Mutational analysis of a minibinder designed against a Bacillaceae response regulator

The target was a response regulator receiver domain-containing protein from Bacillaceae.

Target sequence: MNSLTVALIEDEPSHATLMDYHLKQIGVTVHLYTSGQAYLQEMDTFSNQLVIISDQIYAEQITDFVSELEKRSSVPMLIMTTGRQERVQTTTITIEYLHKPFSIHKFRQSVSAFLDDTLITI

Starting binder sequence: MDELTDRQLQAILNVLEEYAEAAERPDEDVSDEERANRIEYALYLAALAIPAARAGQLSPEQARRLREQRAFVRRYGGPLGDEFDRVMGQ

Backbone model:
């Protein structure tokens, strides 16, 4: 089955619920994970077009997560951050940052830009 | 489905309360743009909850929680504040 899918990595239940709601309004399939490790364990199950992750999950581990992901995937990332992010070093993964709190307009715009840049087959 | 689930309504109220409270108390680490984004998103969430309240979809406790946000919605929401008062009984 060829569907547009987004991996959402967020451990705060209310924010996860709302992000899931917003993503579904855009018309994509969402796979929710409460940790980067959970995503890494299951990432081969789905062909995600975008990984959305909150940098609040593991402050010292976001760099480690990207380093591990880079070995296995070139899927672009949207990092939701509270503004104290260290720049994540990578040459193979497109990374954009969206500062929390963000408007619903900015969120939809950012996600749509990634999906428009990817060949979308429905 | 246009109807919000109970889980979605709880999430709406939780984040609305969080962001409305933050908007009333300036944070030195938060830019003017980030503060405005909180206000905008909280108002968007209120705009989702008000029609749900009109349709009778909120529990009594959920409706009480939404009514507690009146000051925020009146201060920042413009016309949404009028709708809030009409629906929630002020």
């Amino acid at each position: 089955m060829n569907s547009l899918t987004v991996a959402l990595i967020e451990d705060e239940p209310s924010h996860a619920t709302l992000m899931d709601y917003h993503l579904k309004q855009i018309g994509v399939t969402v796979h929710l994970y409460t940790s980067g490790q959970a995503y890494l364990q299951e990432m081969d199950t789905f062909s995600n077009q975008l990984v959305i992750i909150s940098d609040q999950i593991y402050a010292e581990q976001i760099t480690d997560f990207v380093s591990e992901l880079e070995k296995r995937s070139s899927v672009p990332m949207l990092i939701m951050t509270t503004g104290r992010q260290e720049r994540v070093q990578t040459t193979t993964i497109t990374i954009e940052y969206l500062h929390k709190p963000f408007s619903i307009h900015k969120f939809r715009q950012s996600v749509s830009a990634f999906l428009d840049d990817t060949l979308i087959t429905i | 489905m246009d109807e919000l689930t109970d889980r979605q309504l709880q999430a709406i109220l939780n984040v609305l309360e969080e962001y409305a409270e933050a908007a009333e108390r300036p944070d030195e680490d938060v830019s003017d743009e980030e503060r405005a984004n909180r206000i905008e998103y909280a108002l968007y969430l209120a705009a989702l909850a008000i029609p749900a309240a009109r349709a009778g979809q909120l529990s009594p406790e959920q409706a009480r929680r939404l009514r507690e946000q009146r000051a925020f919605v009146r201060r920042y929401g413009g016309p949404l504040g009028d709708e809030f008062d009409r629906v929630m009984g002020q």

All structures and mutational effects below come from computational prediction, and none was measured in the laboratory.

(1) The first variant introduced R7L and Y44L into the starting binder, the initial parent. R7 in helix 1 grazed target T17, and Y44 in helix 2 packed against target H22 and I104. Predicted binding was reduced. L7 still grazed T17, but L44 only brushed target F102. The binder shifted, and its E18 lost a hydrogen bond to target H15. Leucine may have covered less of the patch than tyrosine, although the mutations were not separated.

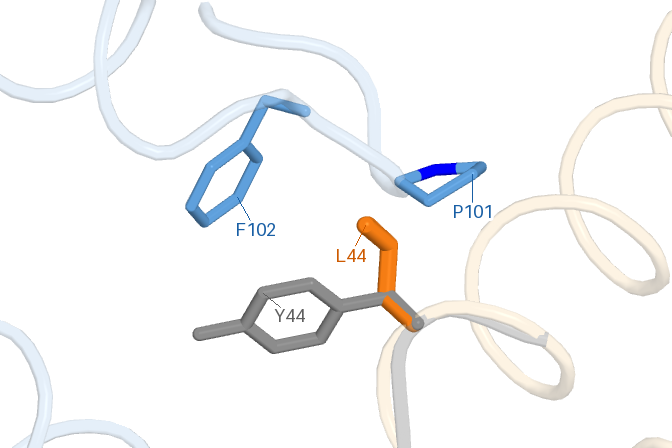
Y44L near target P101 and F102, with the old side chain in gray, the new one in orange and target residues in blue. Here and below, any dashes link polar atoms that lie close in one sampled model; a bond that most other predictions lack is treated as absent in the text.

(2) R7E and Y44D placed acidic residues at the same positions, replacing the light contact with target T17 and the packing on H22 and I104. This pair was expected to reduce affinity. E7 made no stable contact, D44 lay against target L18 and I104, and the binder moved, drawing its A11 off target T17 and L18. A carboxylate beside aliphatic side chains could have been costly to desolvate.

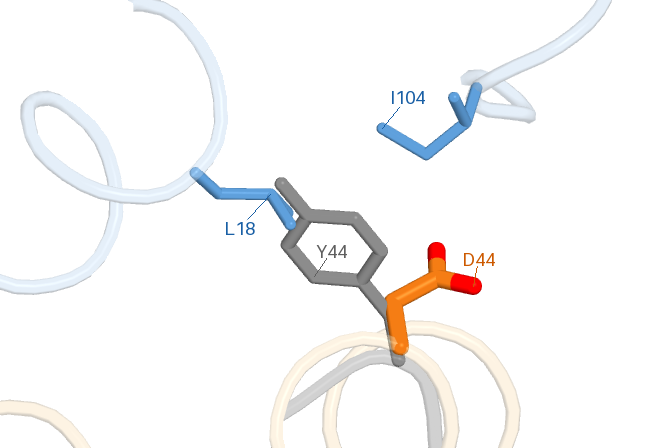
Y44D with target L18 and I104.

(3) A11S added a hydroxyl in helix 1, where the alanine sat against target S14, T17 and L18. The mutation was predicted to diminish binding sharply. S11 packed on target P13 and S14 and hydrogen-bonded to the S14 backbone, but its contacts with T17 and L18 were gone, as was the bond from binder E18 to target H15. In this parent, the new hydrogen bond apparently could not repay those losses.

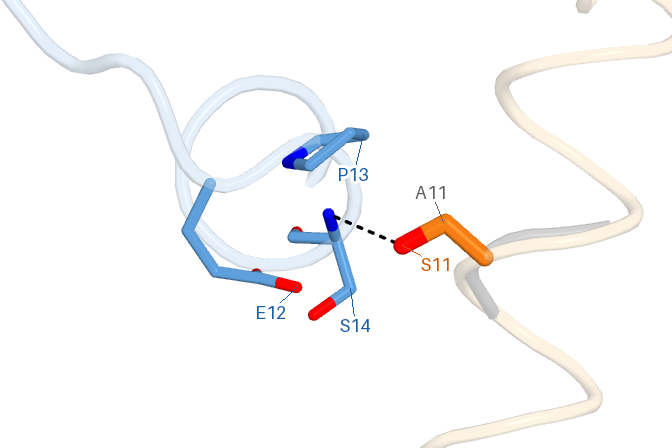
A11S with target E12, P13 and S14.

(4) Y19S in helix 1 was combined with E34Q in helix 2. Both original residues packed on target P101, and Y19 also contacted H15. Predicted binding was reduced. Neither replacement touched the target consistently, and binder Y41 stopped packing on target H22. Less coverage of the proline was a plausible cause, since aromatic rings stack well on proline and serine has little reach.

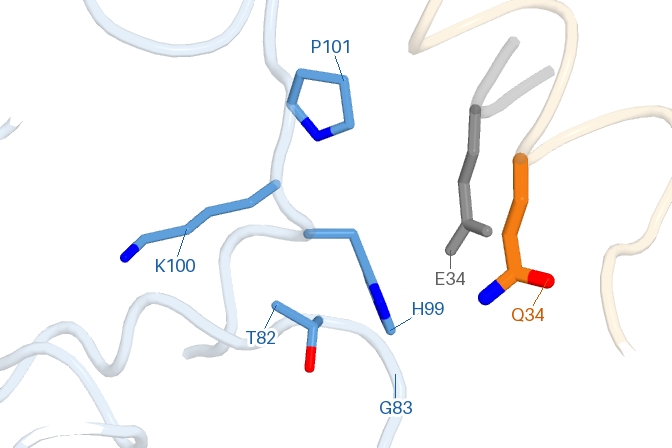
E34Q with target T82, G83, H99, K100 and P101.

(5) The next variant carried L48F and S59T. L48 in helix 2 made only slight contact with target Y21, and the loop residue S59 had no stable target contact. The pair was expected to enhance affinity, and this variant became the parent. F48 packed on target T17, L18 and Y21, while T59 remained outside the interface. The binder also repositioned: Q8 gained a hydrogen bond to target T17, and A11 traded target T17 and L18 for P13. The larger ring probably filled an underused nonpolar surface, but L48F was not tested alone.

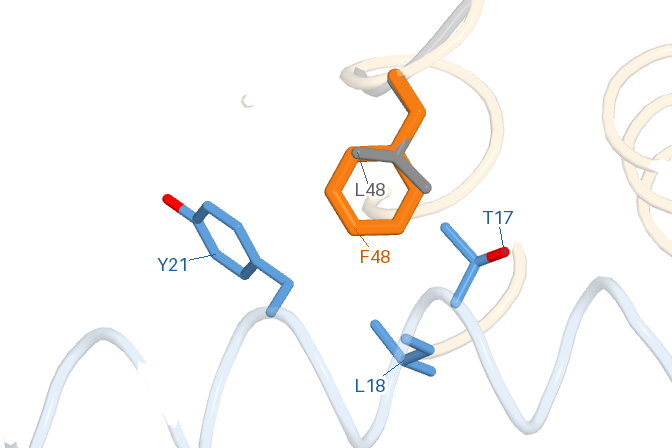
L48F with target T17, L18 and Y21.

(6) L4V and E40R were introduced together. In the new parent, the loop residue L4 grazed target T17, while E40 in helix 2 packed on target I104 and hydrogen-bonded to its backbone. Predicted binding fell steeply, and no reliable complex was obtained. A carboxylate can accept a hydrogen bond from a backbone NH, which arginine's side chain cannot, so the charge reversal was the likelier cause.

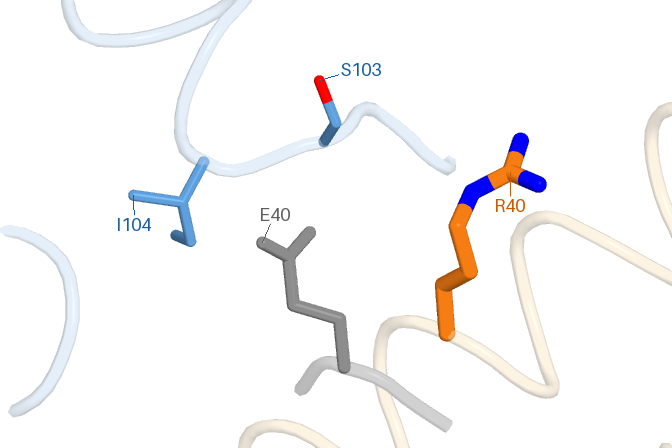
E40R with target S103 and I104.

(7) N37H and E40A altered successive turns of helix 2. N37 hydrogen-bonded to the backbone of target P101 and packed on P101, F102 and S103, next to the bond between binder E40 and target I104. The variant was predicted to diminish binding greatly, and its placement on the target was uncertain. Alanine could not keep the E40 bond, and histidine may have fitted the asparagine site poorly. Either change could have loosened the hold on this stretch of backbone.

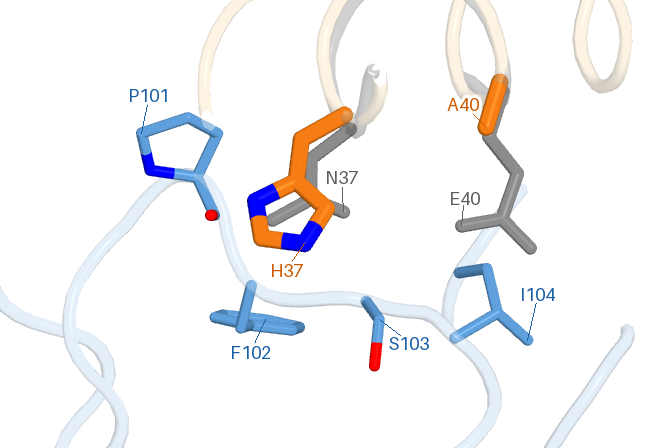
N37H and E40A with target P101, F102, S103 and I104.

(8) L4E and A11K added two charges near the binder's N-terminus. L4 lightly touched target T17, and A11 lay against target P13 and S14. A large reduction in affinity was expected, with no dependable binding mode. Lysine may have been too long for the space where helix 1 approached the target, though a contribution from L4E could not be excluded.

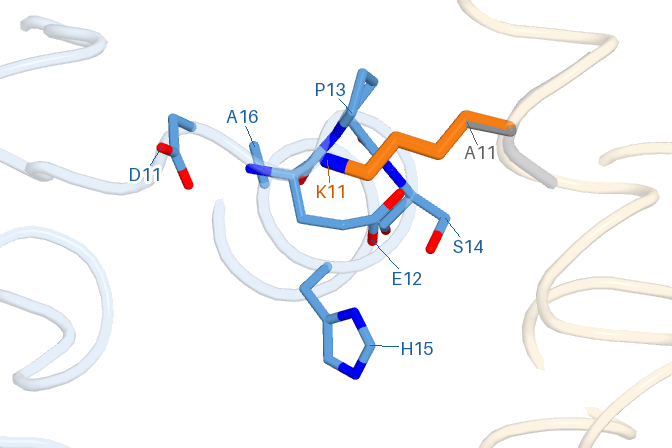
A11K with target D11, E12, P13, S14, H15 and A16.

(9) Y41E replaced a helix 2 tyrosine that packed on target H15, L18 and F102 and hydrogen-bonded to the F102 backbone. Predicted binding was strongly reduced, and the binder could not be placed with confidence. Glutamate presumably removed the ring's packing while bringing a charge into a largely hydrophobic site.

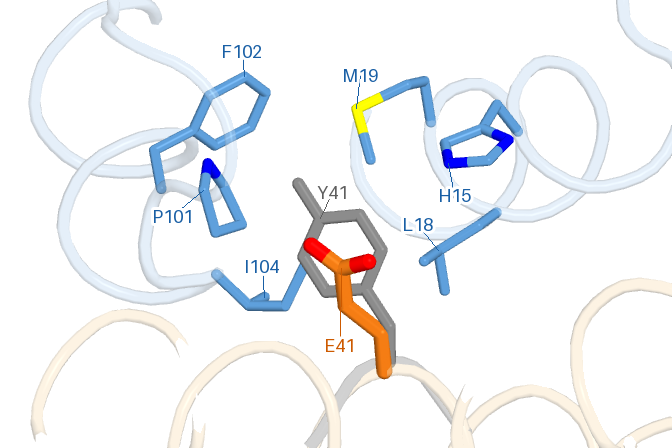
Y41E with target H15, L18, M19, P101, F102 and I104.

(10) Y41W changed the same tyrosine, with its contacts to target H15, L18 and F102, to tryptophan. This mutation was predicted to boost binding and was carried forward in the parent. W41 kept those contacts and a hydrogen bond to the F102 backbone, and additionally reached target M19, K100, P101 and I104. Binder Y19 gained packing on target P101, and Y44 on target Y21. The indole probably filled the pocket more completely while still supplying a hydrogen-bond donor.

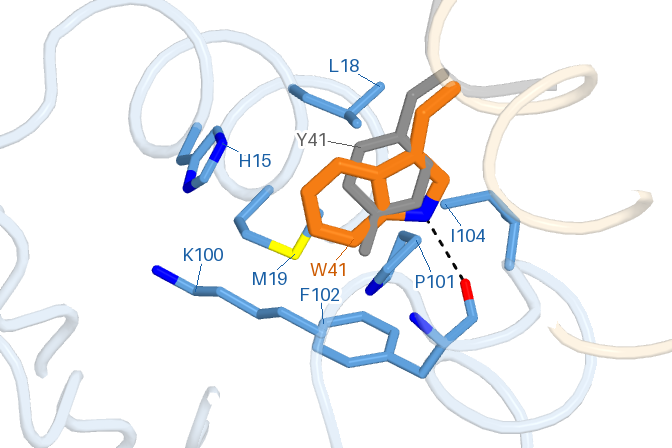
Y41W with target H15, L18, M19, K100, P101, F102 and I104.

(11) Y19N and R38L changed residues in helices 1 and 2 that both packed on target P101. The combination was expected to reduce affinity markedly, and it gave no trustworthy complex. Shortening both side chains may have uncovered the proline. Variant 4 had also lost Y19, which suggested a role for that ring, although neither variant isolated it.

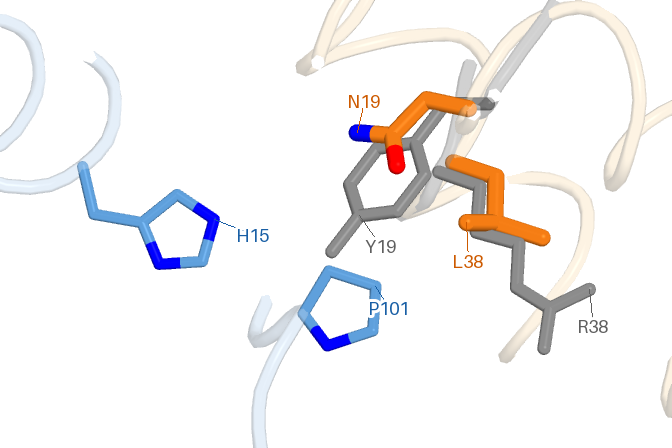
Y19N and R38L with target H15 and P101.

(12) M1E was paired with R38M. The terminal M1 brushed target T17 and Y21, and R38 packed on target P101. Predicted binding was essentially unchanged, and the parent was retained. E1 still brushed T17, and M38 kept a slight contact with P101. The arginine's charge therefore seemed dispensable, at least with Y19 present.

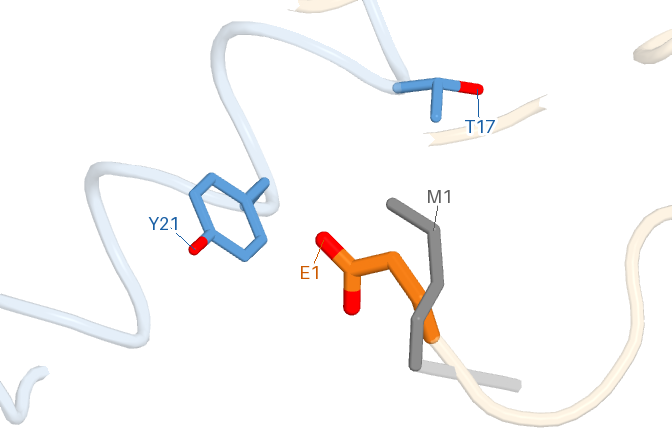
M1E with target T17 and Y21.

(13) Y44N replaced a tyrosine that in this parent packed on target L18, Y21, H22 and I104. No appreciable change in affinity was expected, and the mutation was not kept. N44 packed on L18 and hydrogen-bonded to H22, which may have offset the lost ring contacts. Variants 1 and 2 differed in their parent and also mutated R7, so their losses did not establish a need for tyrosine here.

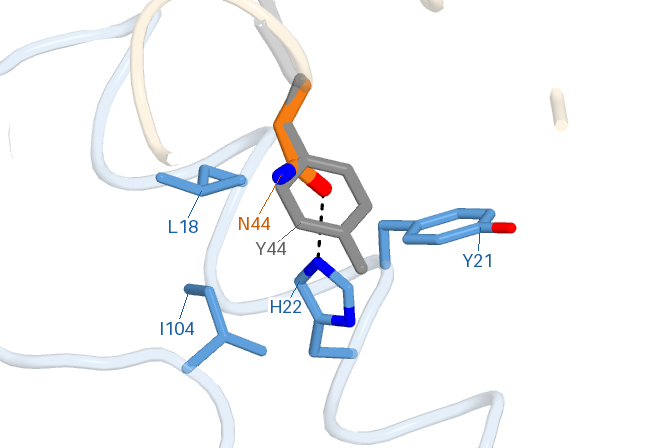
Y44N with target L18, Y21, H22 and I104.

(14) A11S was tested again, now in a parent whose alanine contacted target P13 and S14. Predicted binding stayed about the same, and alanine was retained. S11 preserved that packing and hydrogen-bonded to target E12 and S14, including the S14 backbone. Unlike in variant 3, the alanine had no packing on T17 or L18 to lose, which may explain the tolerance. The added bonds perhaps only repaid the cost of desolvating the hydroxyl.

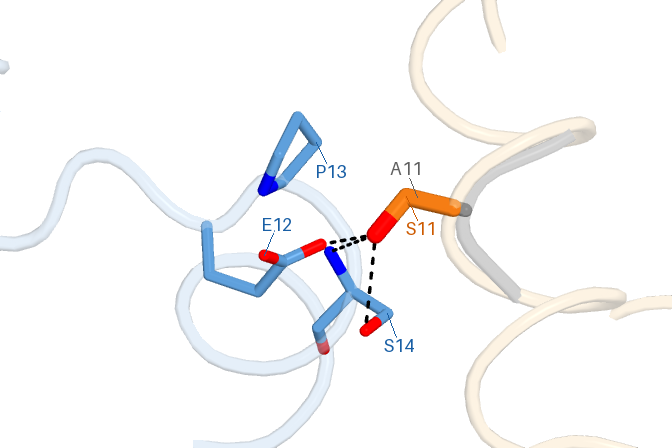
A11S with target E12, P13 and S14.

(15) A11N and W41M were combined. A11 rested on target P13 and S14, while W41 occupied the pocket lined by target H15, L18, M19 and K100 to I104 and bonded to the F102 backbone. The pair was predicted to diminish binding severely, leaving the complex poorly defined. Methionine offered neither the indole's broad face nor its donor, and asparagine may have crowded position 11.

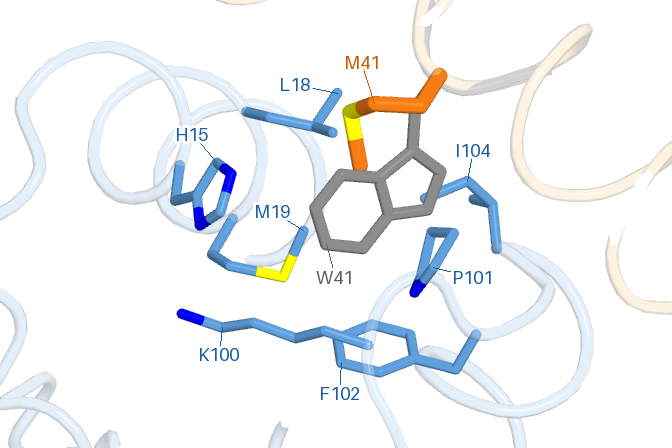
W41M with target H15, L18, M19, K100, P101, F102 and I104.

(16) I12L in helix 1 and L45I in helix 2 each exchanged a residue for its isomer. I12 packed on target S14, and L45 only grazed it. Predicted binding was greatly reduced, and no reliable pose emerged. These modest contacts did not explain so large an effect. Altered branching might have disturbed packing within the binder itself.

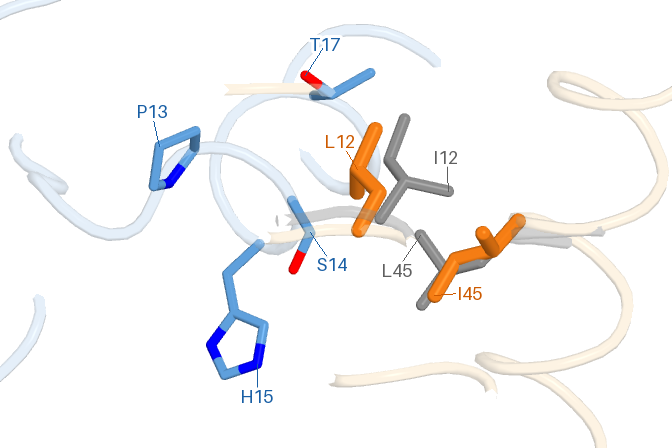
I12L and L45I with target P13, S14, H15 and T17.

(17) A11M and W41M replaced the alanine beside target P13 and S14 and the tryptophan in the pocket next to target F102. This variant was expected to reduce affinity substantially, and its binding mode was unresolved. Sharing W41M with variant 15 made loss of the indole a likely cause, but both variants also enlarged residue 11.

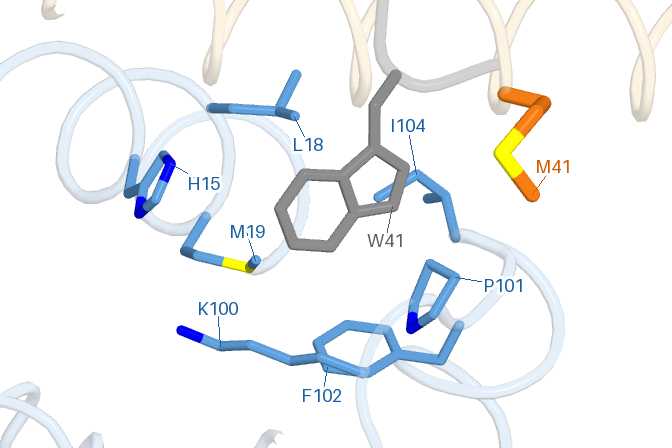
W41M with target H15, L18, M19, K100, P101, F102 and I104.

The best design was variant 10, carrying Y41W, L48F and S59T. Its interface was modelled with confidence, and its predicted binding was much improved over the starting binder.

Final binder sequence: MDELTDRQLQAILNVLEEYAEAAERPDEDVSDEERANRIEWALYLAAFAIPAARAGQLTPEQARRLREQRAFVRRYGGPLGDEFDRVMGQ

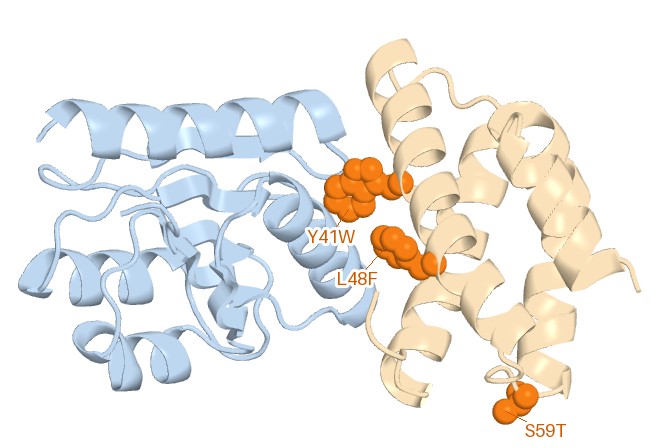
The final complex, with the target in pale blue, the binder in pale orange and side chains that differ from the start as orange spheres.

Overall, the predictions favored a large aromatic residue with a hydrogen-bond donor at binder position 41, filling the pocket around target H15, L18, M19, F102 and I104. Tryptophan was preferred to tyrosine, and glutamate was strongly disfavored. With less certainty, because the mutations came in pairs, they favored phenylalanine at 48 against target T17, L18 and Y21, tyrosine at 19 on target P101, and N37 and E40 as hydrogen-bonding partners for the backbone of target P101 and I104.

Binder position 11 appeared to need a small residue beside target P13 and S14, with alanine the safest and serine tolerated only in the later parent. Position 44 accepted tyrosine or asparagine in that parent, and positions 1 and 38 also allowed some change. The predictions argued against burying charge near target L18, enlarging residue 11, giving up the backbone hydrogen bonds, or assuming that leucine and isoleucine were interchangeable at binder positions 12 and 45.